# Design review: a minibinder against a Streptomyces HxlR-family regulator

The target is an HxlR-family transcriptional regulator from Streptomyces.

Target sequence: METDFDHEGNGRHEDHRERGAVGGCGRGSEVLPRGRAPRATLELIAGKWTMLALVALADGRALRFNELRRRLDGVTQKMLTQTLRALEREGLLTRTVFPTVPPRVEYRLTALGEEIAQLVTRIAEWSASRADQLCAARATFDRRAPHPRPLSA

Starting binder sequence: SWREMVRDALEIAEARLLGRLAELERRGAPEAAIELRRRRVPRHRREKAEVLERAAAARTPGEERRVLQRFAAIYVRVMLAN

Modelled complex:
């Protein structure tokens, strides 16, 4: 069963005028307005569930909420909702509502989102290809560190 | 080769799942937590088999990229969530 807590069953949620985000600066606190979106994007893609959502959508298919939830084993409904909403806000995915009864909602990466998903894929490749070197470095550190080892990852 | 890297990495991910499950069982974690983790092992084995089959069949750079994308989805999930 697909659910989306923030969606209206009637379809469009943003028929209301969006305040032009570009022109919405009120008081001129414009120290670095062009830097806010890039910074927010960096903070977002550093998140565990964001990385997982991006790679789950990387094959270009549109997925429904519950399909994503199954692929992101262990994610809560609240966390996935927040993650998808943040990705949509940053222009990295689109949410499409089909006017069925009940409405069907699908998520798909934008072209910009596909670029980030490719970068995450390369990070995964790097981590995998360097596994022996990374293990050796950790072992060297652990022989010198006085701390007890963590019991769980 | 990238195919060998993918195979080796998915075996590391499997070992991580098995090790985590064994640890939870040894310390007597709640049965629901153990069962949740137990299900992840056969899921990983199925996904690993599918990816390795596609890796062996991939002929074009586009096919190789798609296999690597699927590999990354599995690997990142297992390594970060366990």
């Amino acid at each position: 069963m697909e659910t989306d807590f923030d969606h209206e069953g009637n379809g469009r949620h943003e028929d209301h005028r969006e305040r032009g985000a570009v022109g919405g600066c009120g008081r001129g606190s414009e120290v670095l307005p062009r830097g806010r979106a890039p910074r927010a994007t960096l903070e977002l893609i550093a998140g565990k569930w964001t990385m997982l959502a991006l790679v789950a959508l990387a094959d270009g298919r549109a997925l429904r909420f519950n399909e994503l939830r199954r692929r992101l084993d262990g994610v809560t409904q609240k966390m996935l909702t927040q993650t998808l909403r943040a990705l949509e806000r940053e222009g990295l995915l689109t949410r499409t509502v089909f006017p069925t009864v009940p409405p069907r909602v699908e998520y798909r990466l934008t072209a910009l989102g596909e670029e980030i998903a490719q970068l995450v894929t390369r990070i995964a490749e790097w981590s995998a290809s360097r596994a022996d070197q990374l293990c050796a470095a950790r072992a060297t550190f652990d022989r010198r560190a006085p701390h007890p080892r963590p019991l769980s990852a | 080769s990238w195919r060998e890297m993918v195979r080796d990495a998915l075996e590391i991910a499997e070992a991580r799942l098995l090790g985590r499950l064994a640890e939870l069982e040894r310390r007597g974690a709640p049965e629901a937590a153990i069962e949740l983790r137990r299900r992840r092992v056969p899921r990983h084995r199925r996904e690993k088999a599918e990816v390795l089959e596609r890796a062996a069949a991939a002929r074009t750079p586009g096919e190789e990229r798609r296999v690597l994308q699927r590999f990354a989805a599995i690997y990142v999930r297992v390594m970060l969530a366990n």

All structures and binding effects described here are computed predictions, and nothing has been measured.

## 1. Position 80

The starting design serves as the template, the best design so far. The first variant changes binder leucine 80 to phenylalanine in helix 3, where the leucine rests on target Leu52 and makes a backbone hydrogen bond to target Lys48. The substitution is predicted to be tolerated, without gain, and is not kept. Phe80 preserves both interactions and also lies against target Lys48 and Met51, suggesting room for a larger hydrophobic group but little need for one.

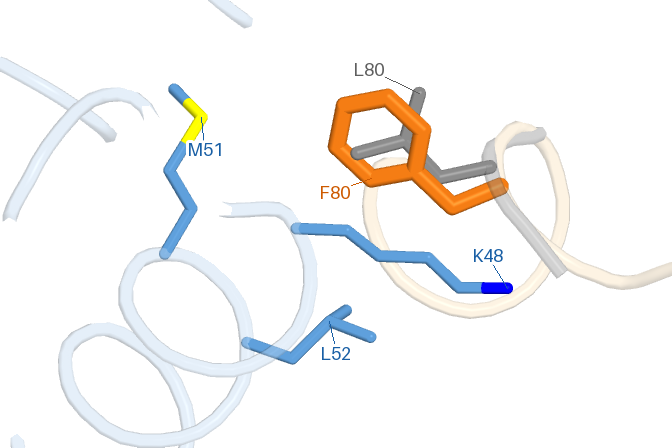
Leucine 80 to phenylalanine, with the old side chain in gray, the new one in orange and target Lys48, Met51 and Leu52 in blue. Only one of the repeated predictions is pictured each time, with dashes for its possible hydrogen bonds; only those that persist from model to model count as bonds in the text.

## 2. Positions 8 and 81

This variant changes aspartate 8 to arginine in helix 1 and alanine 81 to asparagine in helix 3. Asp8 has no stable partner, and Ala81 only grazes target Lys48 and Asp73. Predicted affinity rises, and the variant becomes the template. Arg8 forms a salt bridge with target Asp132, while Asn81 hydrogen-bonds to target Lys48 and the backbone of Leu72 and Asp73. Either the complementary charge or the amide, which can both donate and accept hydrogen bonds, could account for the gain.

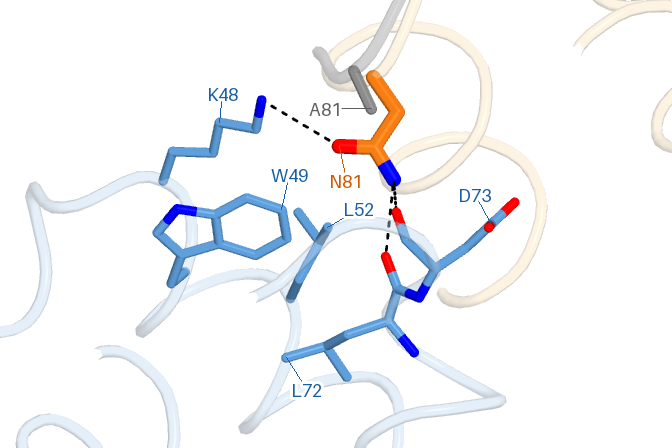
Alanine 81 to asparagine, among target Lys48, Trp49, Leu52, Leu72 and Asp73.

## 3. Positions 43, 68 and 70

The substitutions are arginine 43 to valine in helix 2, with leucine 68 to phenylalanine and arginine 70 to glutamate in helix 3. Arg43 skims target Arg70, Arg71 and Asp73, Leu68 leans on target Glu125, and the binder's own Arg70 sits near the like charge of target Arg71. The variant scores below the template. Val43 and Glu70 find no steady partner, while Phe68 stays on Glu125. Reversing the charge at position 70 thus yields no salt bridge, though any of the substitutions could carry the cost.

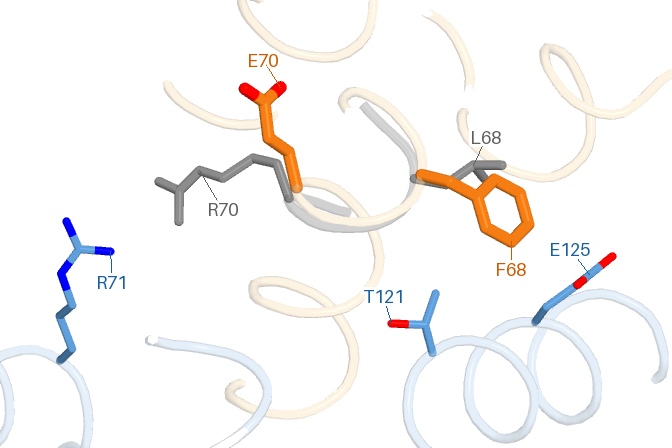
Leucine 68 to phenylalanine and arginine 70 to glutamate, with target Arg71, Thr121 and Glu125.

## 4. Position 71

Changing phenylalanine 71 to asparagine removes a helix 3 ring that lightly touches target Glu125 and Ala128. This is predicted to be damaging. Asn71 makes no lasting contact, and binder Met5 and Leu68 lose packing, although Ile12 and Tyr75 gain contacts. The ring may support neighboring side chains in a way that a small polar residue cannot.

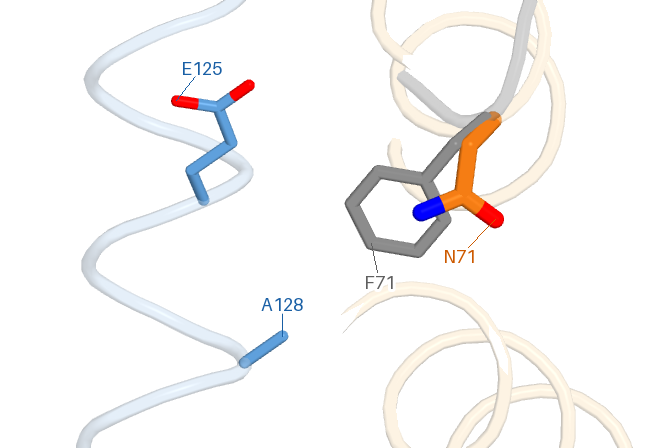
Phenylalanine 71 to asparagine, beside target Glu125 and Ala128.

## 5. Position 70

Here the only substitution is binder arginine 70 to lysine, next to the positive charge of target Arg71. Predicted affinity is essentially unchanged, and the template stands. Lys70 has no steady target contact, and binder Asn81 loses its bond to the backbone of target Leu72. Relieving the close approach of like charges appears to offer little net benefit.

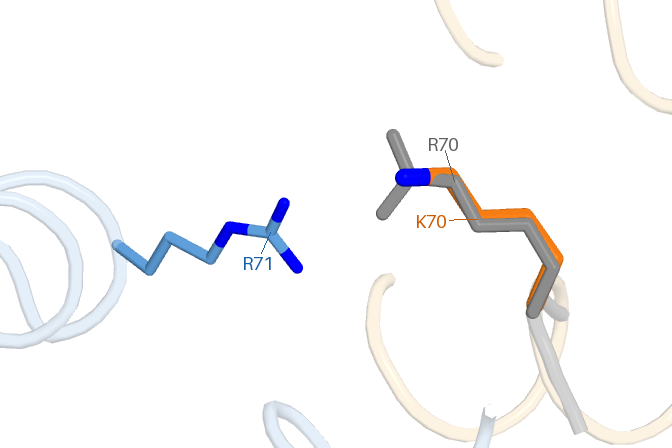
Binder arginine 70 to lysine, near target Arg71.

## 6. Positions 70 and 75

Arginine 70 to glutamine is paired with tyrosine 75 to valine, both in helix 3. The arginine neighbors target Arg71, and the tyrosine covers target Ala128. Predicted affinity falls. Neither new residue holds a contact, and binder Asn81 again loses its bond to target Leu72. Since position 70 can leave the target without penalty in variant 5, the missing ring is the likelier cause.

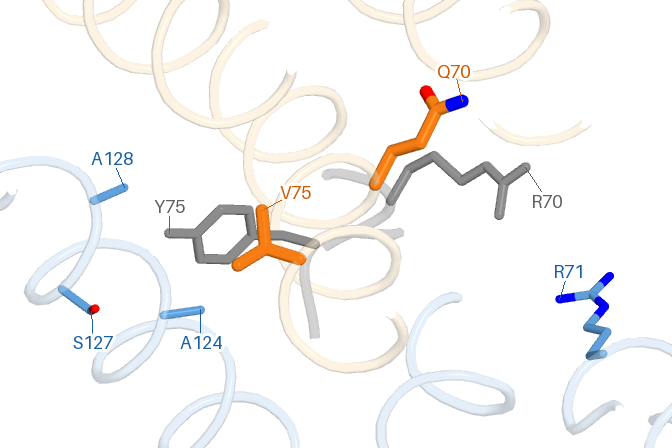
Tyrosine 75 to valine and arginine 70 to glutamine, with target Arg71, Ala124, Ser127 and Ala128.

## 7. Position 76

This variant changes valine 76 to leucine in helix 3, where the valine contacts target Met51. It scores far above the template and replaces it. Leu76 settles against target Val55 and Ala124, spanning two helical segments. Leucine reaches one carbon farther than valine and probably fills this hydrophobic space more completely; it is also generally better suited to a helix.

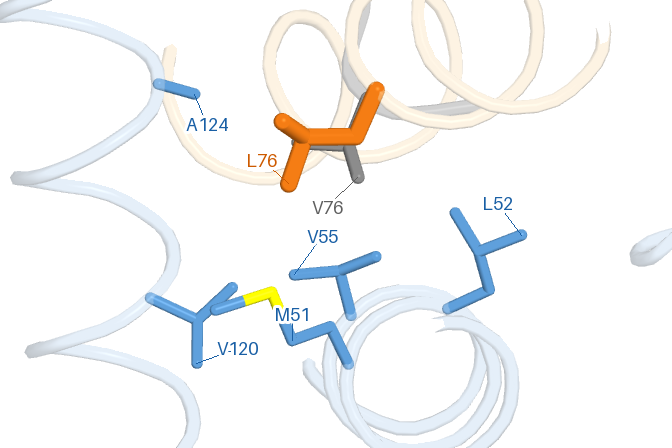
Valine 76 to leucine, among target Met51, Leu52, Val55, Val120 and Ala124.

## 8. Position 71

The substitution is phenylalanine 71 to leucine, at a ring that now rests on target Ala128. Predicted affinity falls. Leu71 has no stable target contact, binder Met5 slips off Ala128, and binder Asn81 loses its bond to target Lys48. Together with variant 4, this suggests that hydrophobicity alone is insufficient and that the ring's size or shape matters.

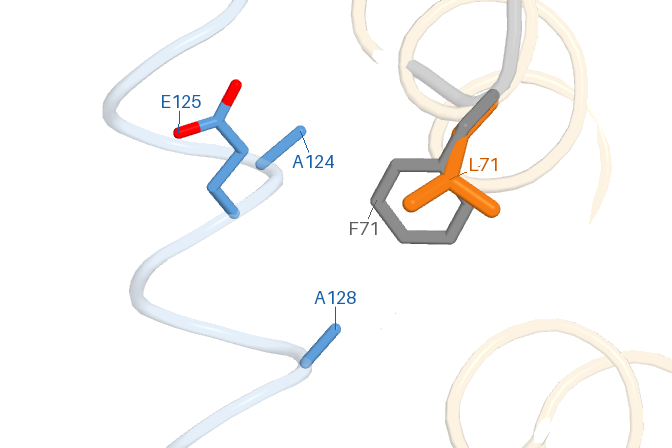
Phenylalanine 71 to leucine, beside target Ala124, Glu125 and Ala128.

## 9. Positions 5, 36 and 77

Each helix receives a substitution: methionine 5 to arginine, leucine 36 to asparagine and arginine 77 to valine. Met5 lies across target Glu125, Ala128 and Ser129, Leu36 brushes target Asp73, and Arg77 presses on target Leu72. The combination is predicted to be severely damaging. Arg5 retains only Ser129, Asn36 loses touch, and Val77 merely grazes the surface. The salt bridge from binder Arg43 to Asp73 also disappears. Lost packing at positions 5 and 77 is a plausible cause, but the effects cannot be separated.

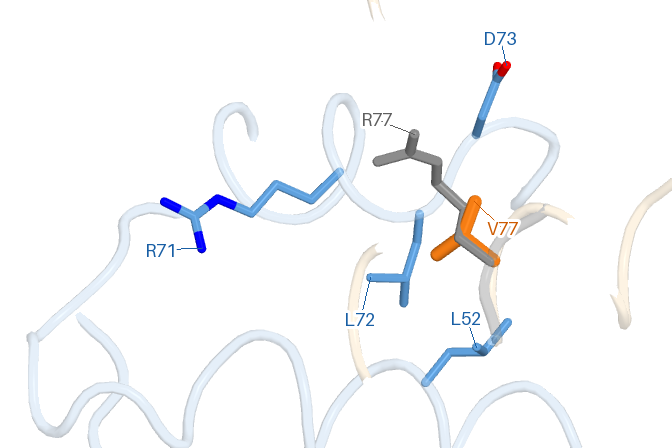
Arginine 77 to valine, with target Leu52, Arg71, Leu72 and Asp73.

## 10. Positions 36, 65 and 75

This variant combines leucine 36 to lysine, arginine 65 to histidine and tyrosine 75 to isoleucine. Leu36 and Arg65 make glancing contact with target Asp73 and Gln118, respectively, while Tyr75 sits on target Ala128. The result scores far below the template. The binder cannot be placed reliably on the target, so no new contacts are available to explain the loss.

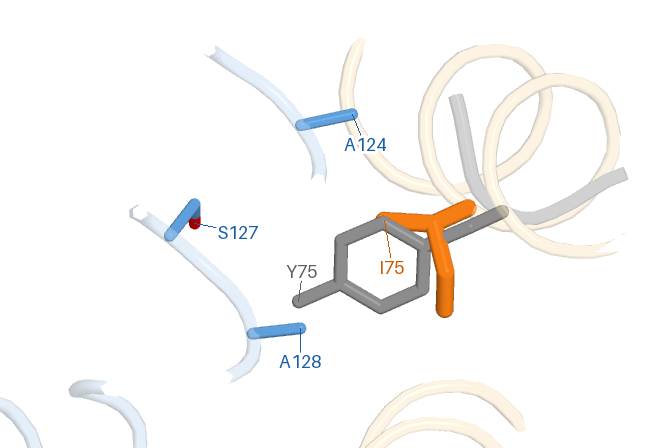
Tyrosine 75 to isoleucine, with target Ala124, Ser127 and Ala128.

## 11. Position 69

Glutamine 69 to asparagine shortens a helix 3 side chain that touches target Ala58. The substitution is predicted to be tolerated, scoring about level with the template, and is not carried forward. Asn69 keeps that contact and adds hydrogen bonds to target Gln118 and Thr121. These may simply replace bonds to water, leaving little net gain.

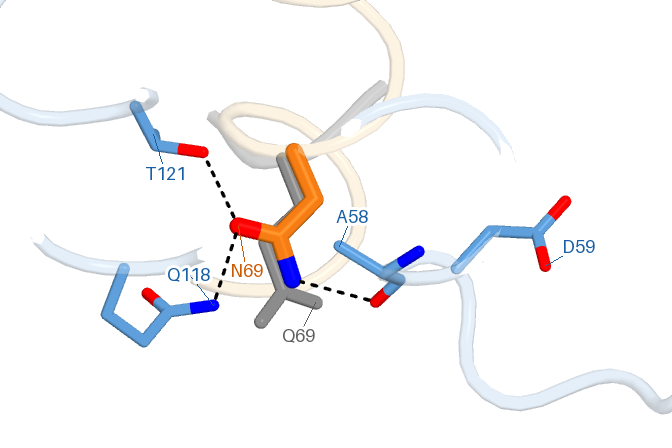
Glutamine 69 to asparagine, near target Ala58, Asp59, Gln118 and Thr121.

## 12. Position 80

The change is leucine 80 to aspartate, where the leucine now lies against target Lys48. Predicted affinity falls sharply. Asp80 still touches the lysine but forms no salt bridge, and neighboring Asn81 loses its hold on target Trp49 and the backbone of Leu72 and Asp73. Because phenylalanine is tolerated here, the site probably prefers a nonpolar group to a carboxylate that is costly to strip of water.

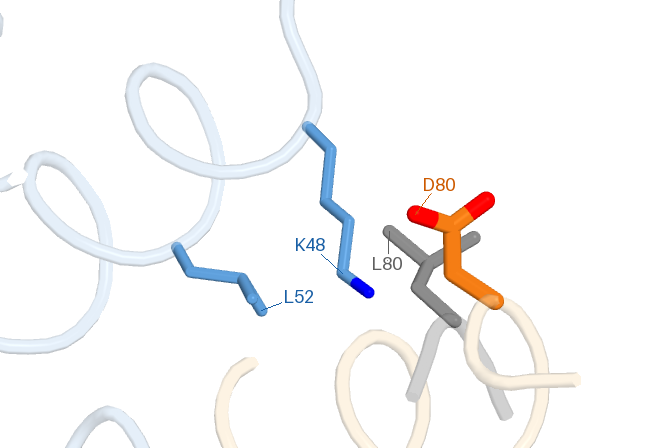
Leucine 80 to aspartate, beside target Lys48 and Leu52.

## 13. Position 75

Tyrosine 75 to glutamine replaces the ring over target Ala128, with no accompanying substitution. The variant scores far below the template. Gln75 scarcely reaches Ala128. A broad ring likely covers this small residue better than a flexible polar chain does, and its removal may also contribute to the losses in variants 6 and 10.

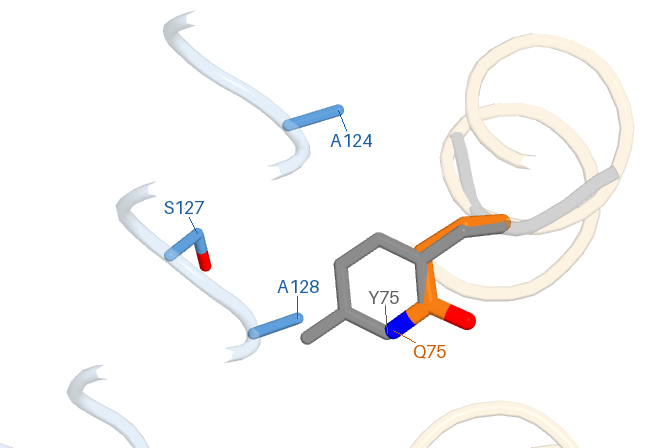
Tyrosine 75 to glutamine, facing target Ala124, Ser127 and Ala128.

## 14. Positions 9, 45 and 68

The substitutions are alanine 9 to glycine, arginine 45 to tyrosine and leucine 68 to arginine. Ala9 in helix 1 contacts target Ala128, Arg45 in helix 2 has no steady partner, and Leu68 rests on target Glu125. The set is predicted to be advantageous and enters the template. Arg68 forms a salt bridge with Glu125, whereas Gly9 hardly meets the target and Tyr45 remains unengaged. Binder Ile12, Phe71 and Tyr75 gain packing as Met5 loses some. The new charge pair is the most direct explanation, although no variant isolates it.

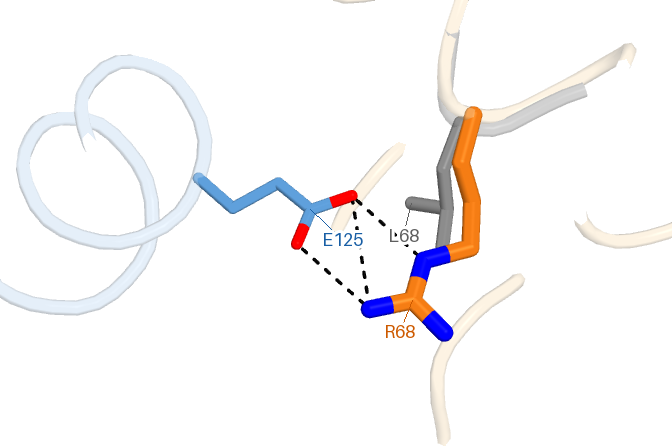
Leucine 68 to arginine, beside target Glu125.

## 15. Positions 37 and 56

Arginine 37 to glutamine and alanine 56 to proline alter binder helix 2 at sites without stable target contacts. Predicted affinity holds about steady, and neither is kept. Both new residues stay off the interface, which probably explains the indifference. Binder Arg43 loses its salt bridge to target Asp73, while binder Arg77 gains contact with that aspartate.

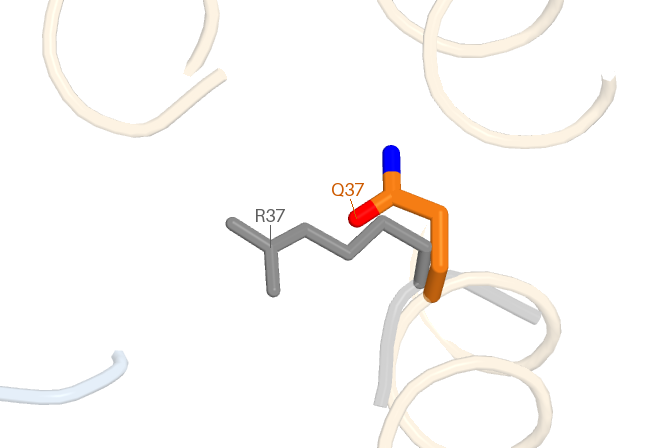
Arginine 37 to glutamine, with no target residue close enough to be drawn.

## 16. Positions 75 and 76

This variant changes tyrosine 75 to methionine and leucine 76 to methionine. Tyr75 now covers target Ala124, Ser127 and Ala128, hydrogen-bonding to Ser127 and the Ala128 backbone, while Leu76 contacts target Val55 and Ala124. The pair is predicted to be damaging. Met75 keeps only the packing on Ala128, and Met76 trades Val55 for target Met51. Methionine has neither ring nor hydroxyl and may fit position 76 less snugly, so both substitutions could contribute.

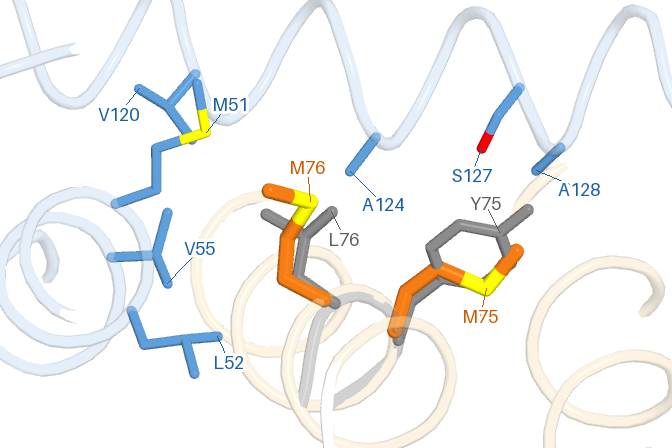
Leucine 76 to methionine and tyrosine 75 to methionine, with target residues including Met51, Val55, Ala124, Ser127 and Ala128.

## 17. Positions 43 and 68

Arginine 43 to leucine accompanies arginine 68 to glutamine. Arg43 pairs with target Asp73 and hydrogen-bonds to the backbone of target Arg70, and Arg68 pairs with target Glu125. The variant scores below the template. Leu43 leaves the interface, and Gln68 touches Glu125 without a salt bridge. Weaker charge complementarity is the likely cause. Position 68 may matter more, since variants 1 and 15 lose the Arg43 bridge without evident cost.

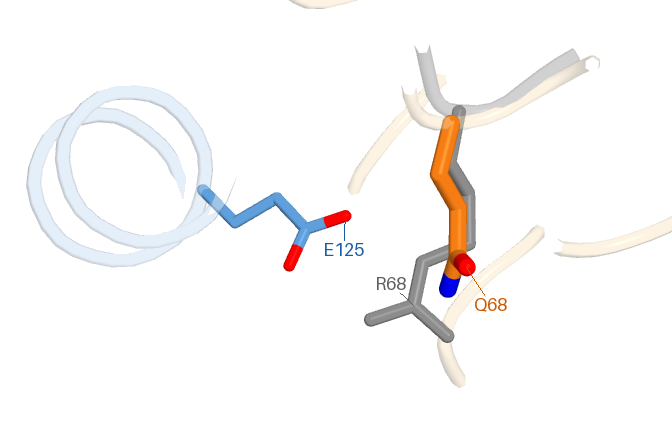
Arginine 68 to glutamine, beside target Glu125.

## The final design and what the predictions favor

Variant 14 is the best overall and scores far above the starting design. It carries aspartate 8 to arginine, alanine 9 to glycine, arginine 45 to tyrosine, leucine 68 to arginine, valine 76 to leucine and alanine 81 to asparagine, and its interface is predicted with confidence.

Final binder sequence: SWREMVRRGLEIAEARLLGRLAELERRGAPEAAIELRRRRVPRHYREKAEVLERAAAARTPGEERRVRQRFAAIYLRVMLNN

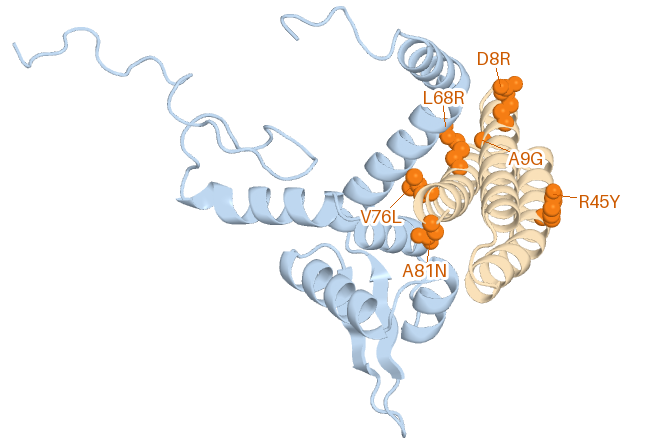
The final complex, with the target in pale blue, the binder in pale orange and side chains that differ from the start as orange spheres.

Binder helix 3 carries most of the modelled interface. Single substitutions give the clearest evidence: the predictions favor leucine at 76 against target Val55 and Ala124, tyrosine at 75 over target Ala128, phenylalanine at 71, and a hydrophobic residue at 80 beside target Lys48.

Around this core, they favor arginines at binder positions 8, 68 and, less certainly, 43, facing target Asp132, Glu125 and Asp73, respectively. Asparagine at 81 appears to suit the backbone of target Leu72 and Asp73, and binder Met5 and Arg77 seem worth retaining. These preferences all rest on combined substitutions.

The predictions disfavor removing the rings at 71 and 75 or placing aspartate at 80, even with a target lysine nearby. They show no clear reward for extra hydrogen bonds at 69 or extra bulk at 80.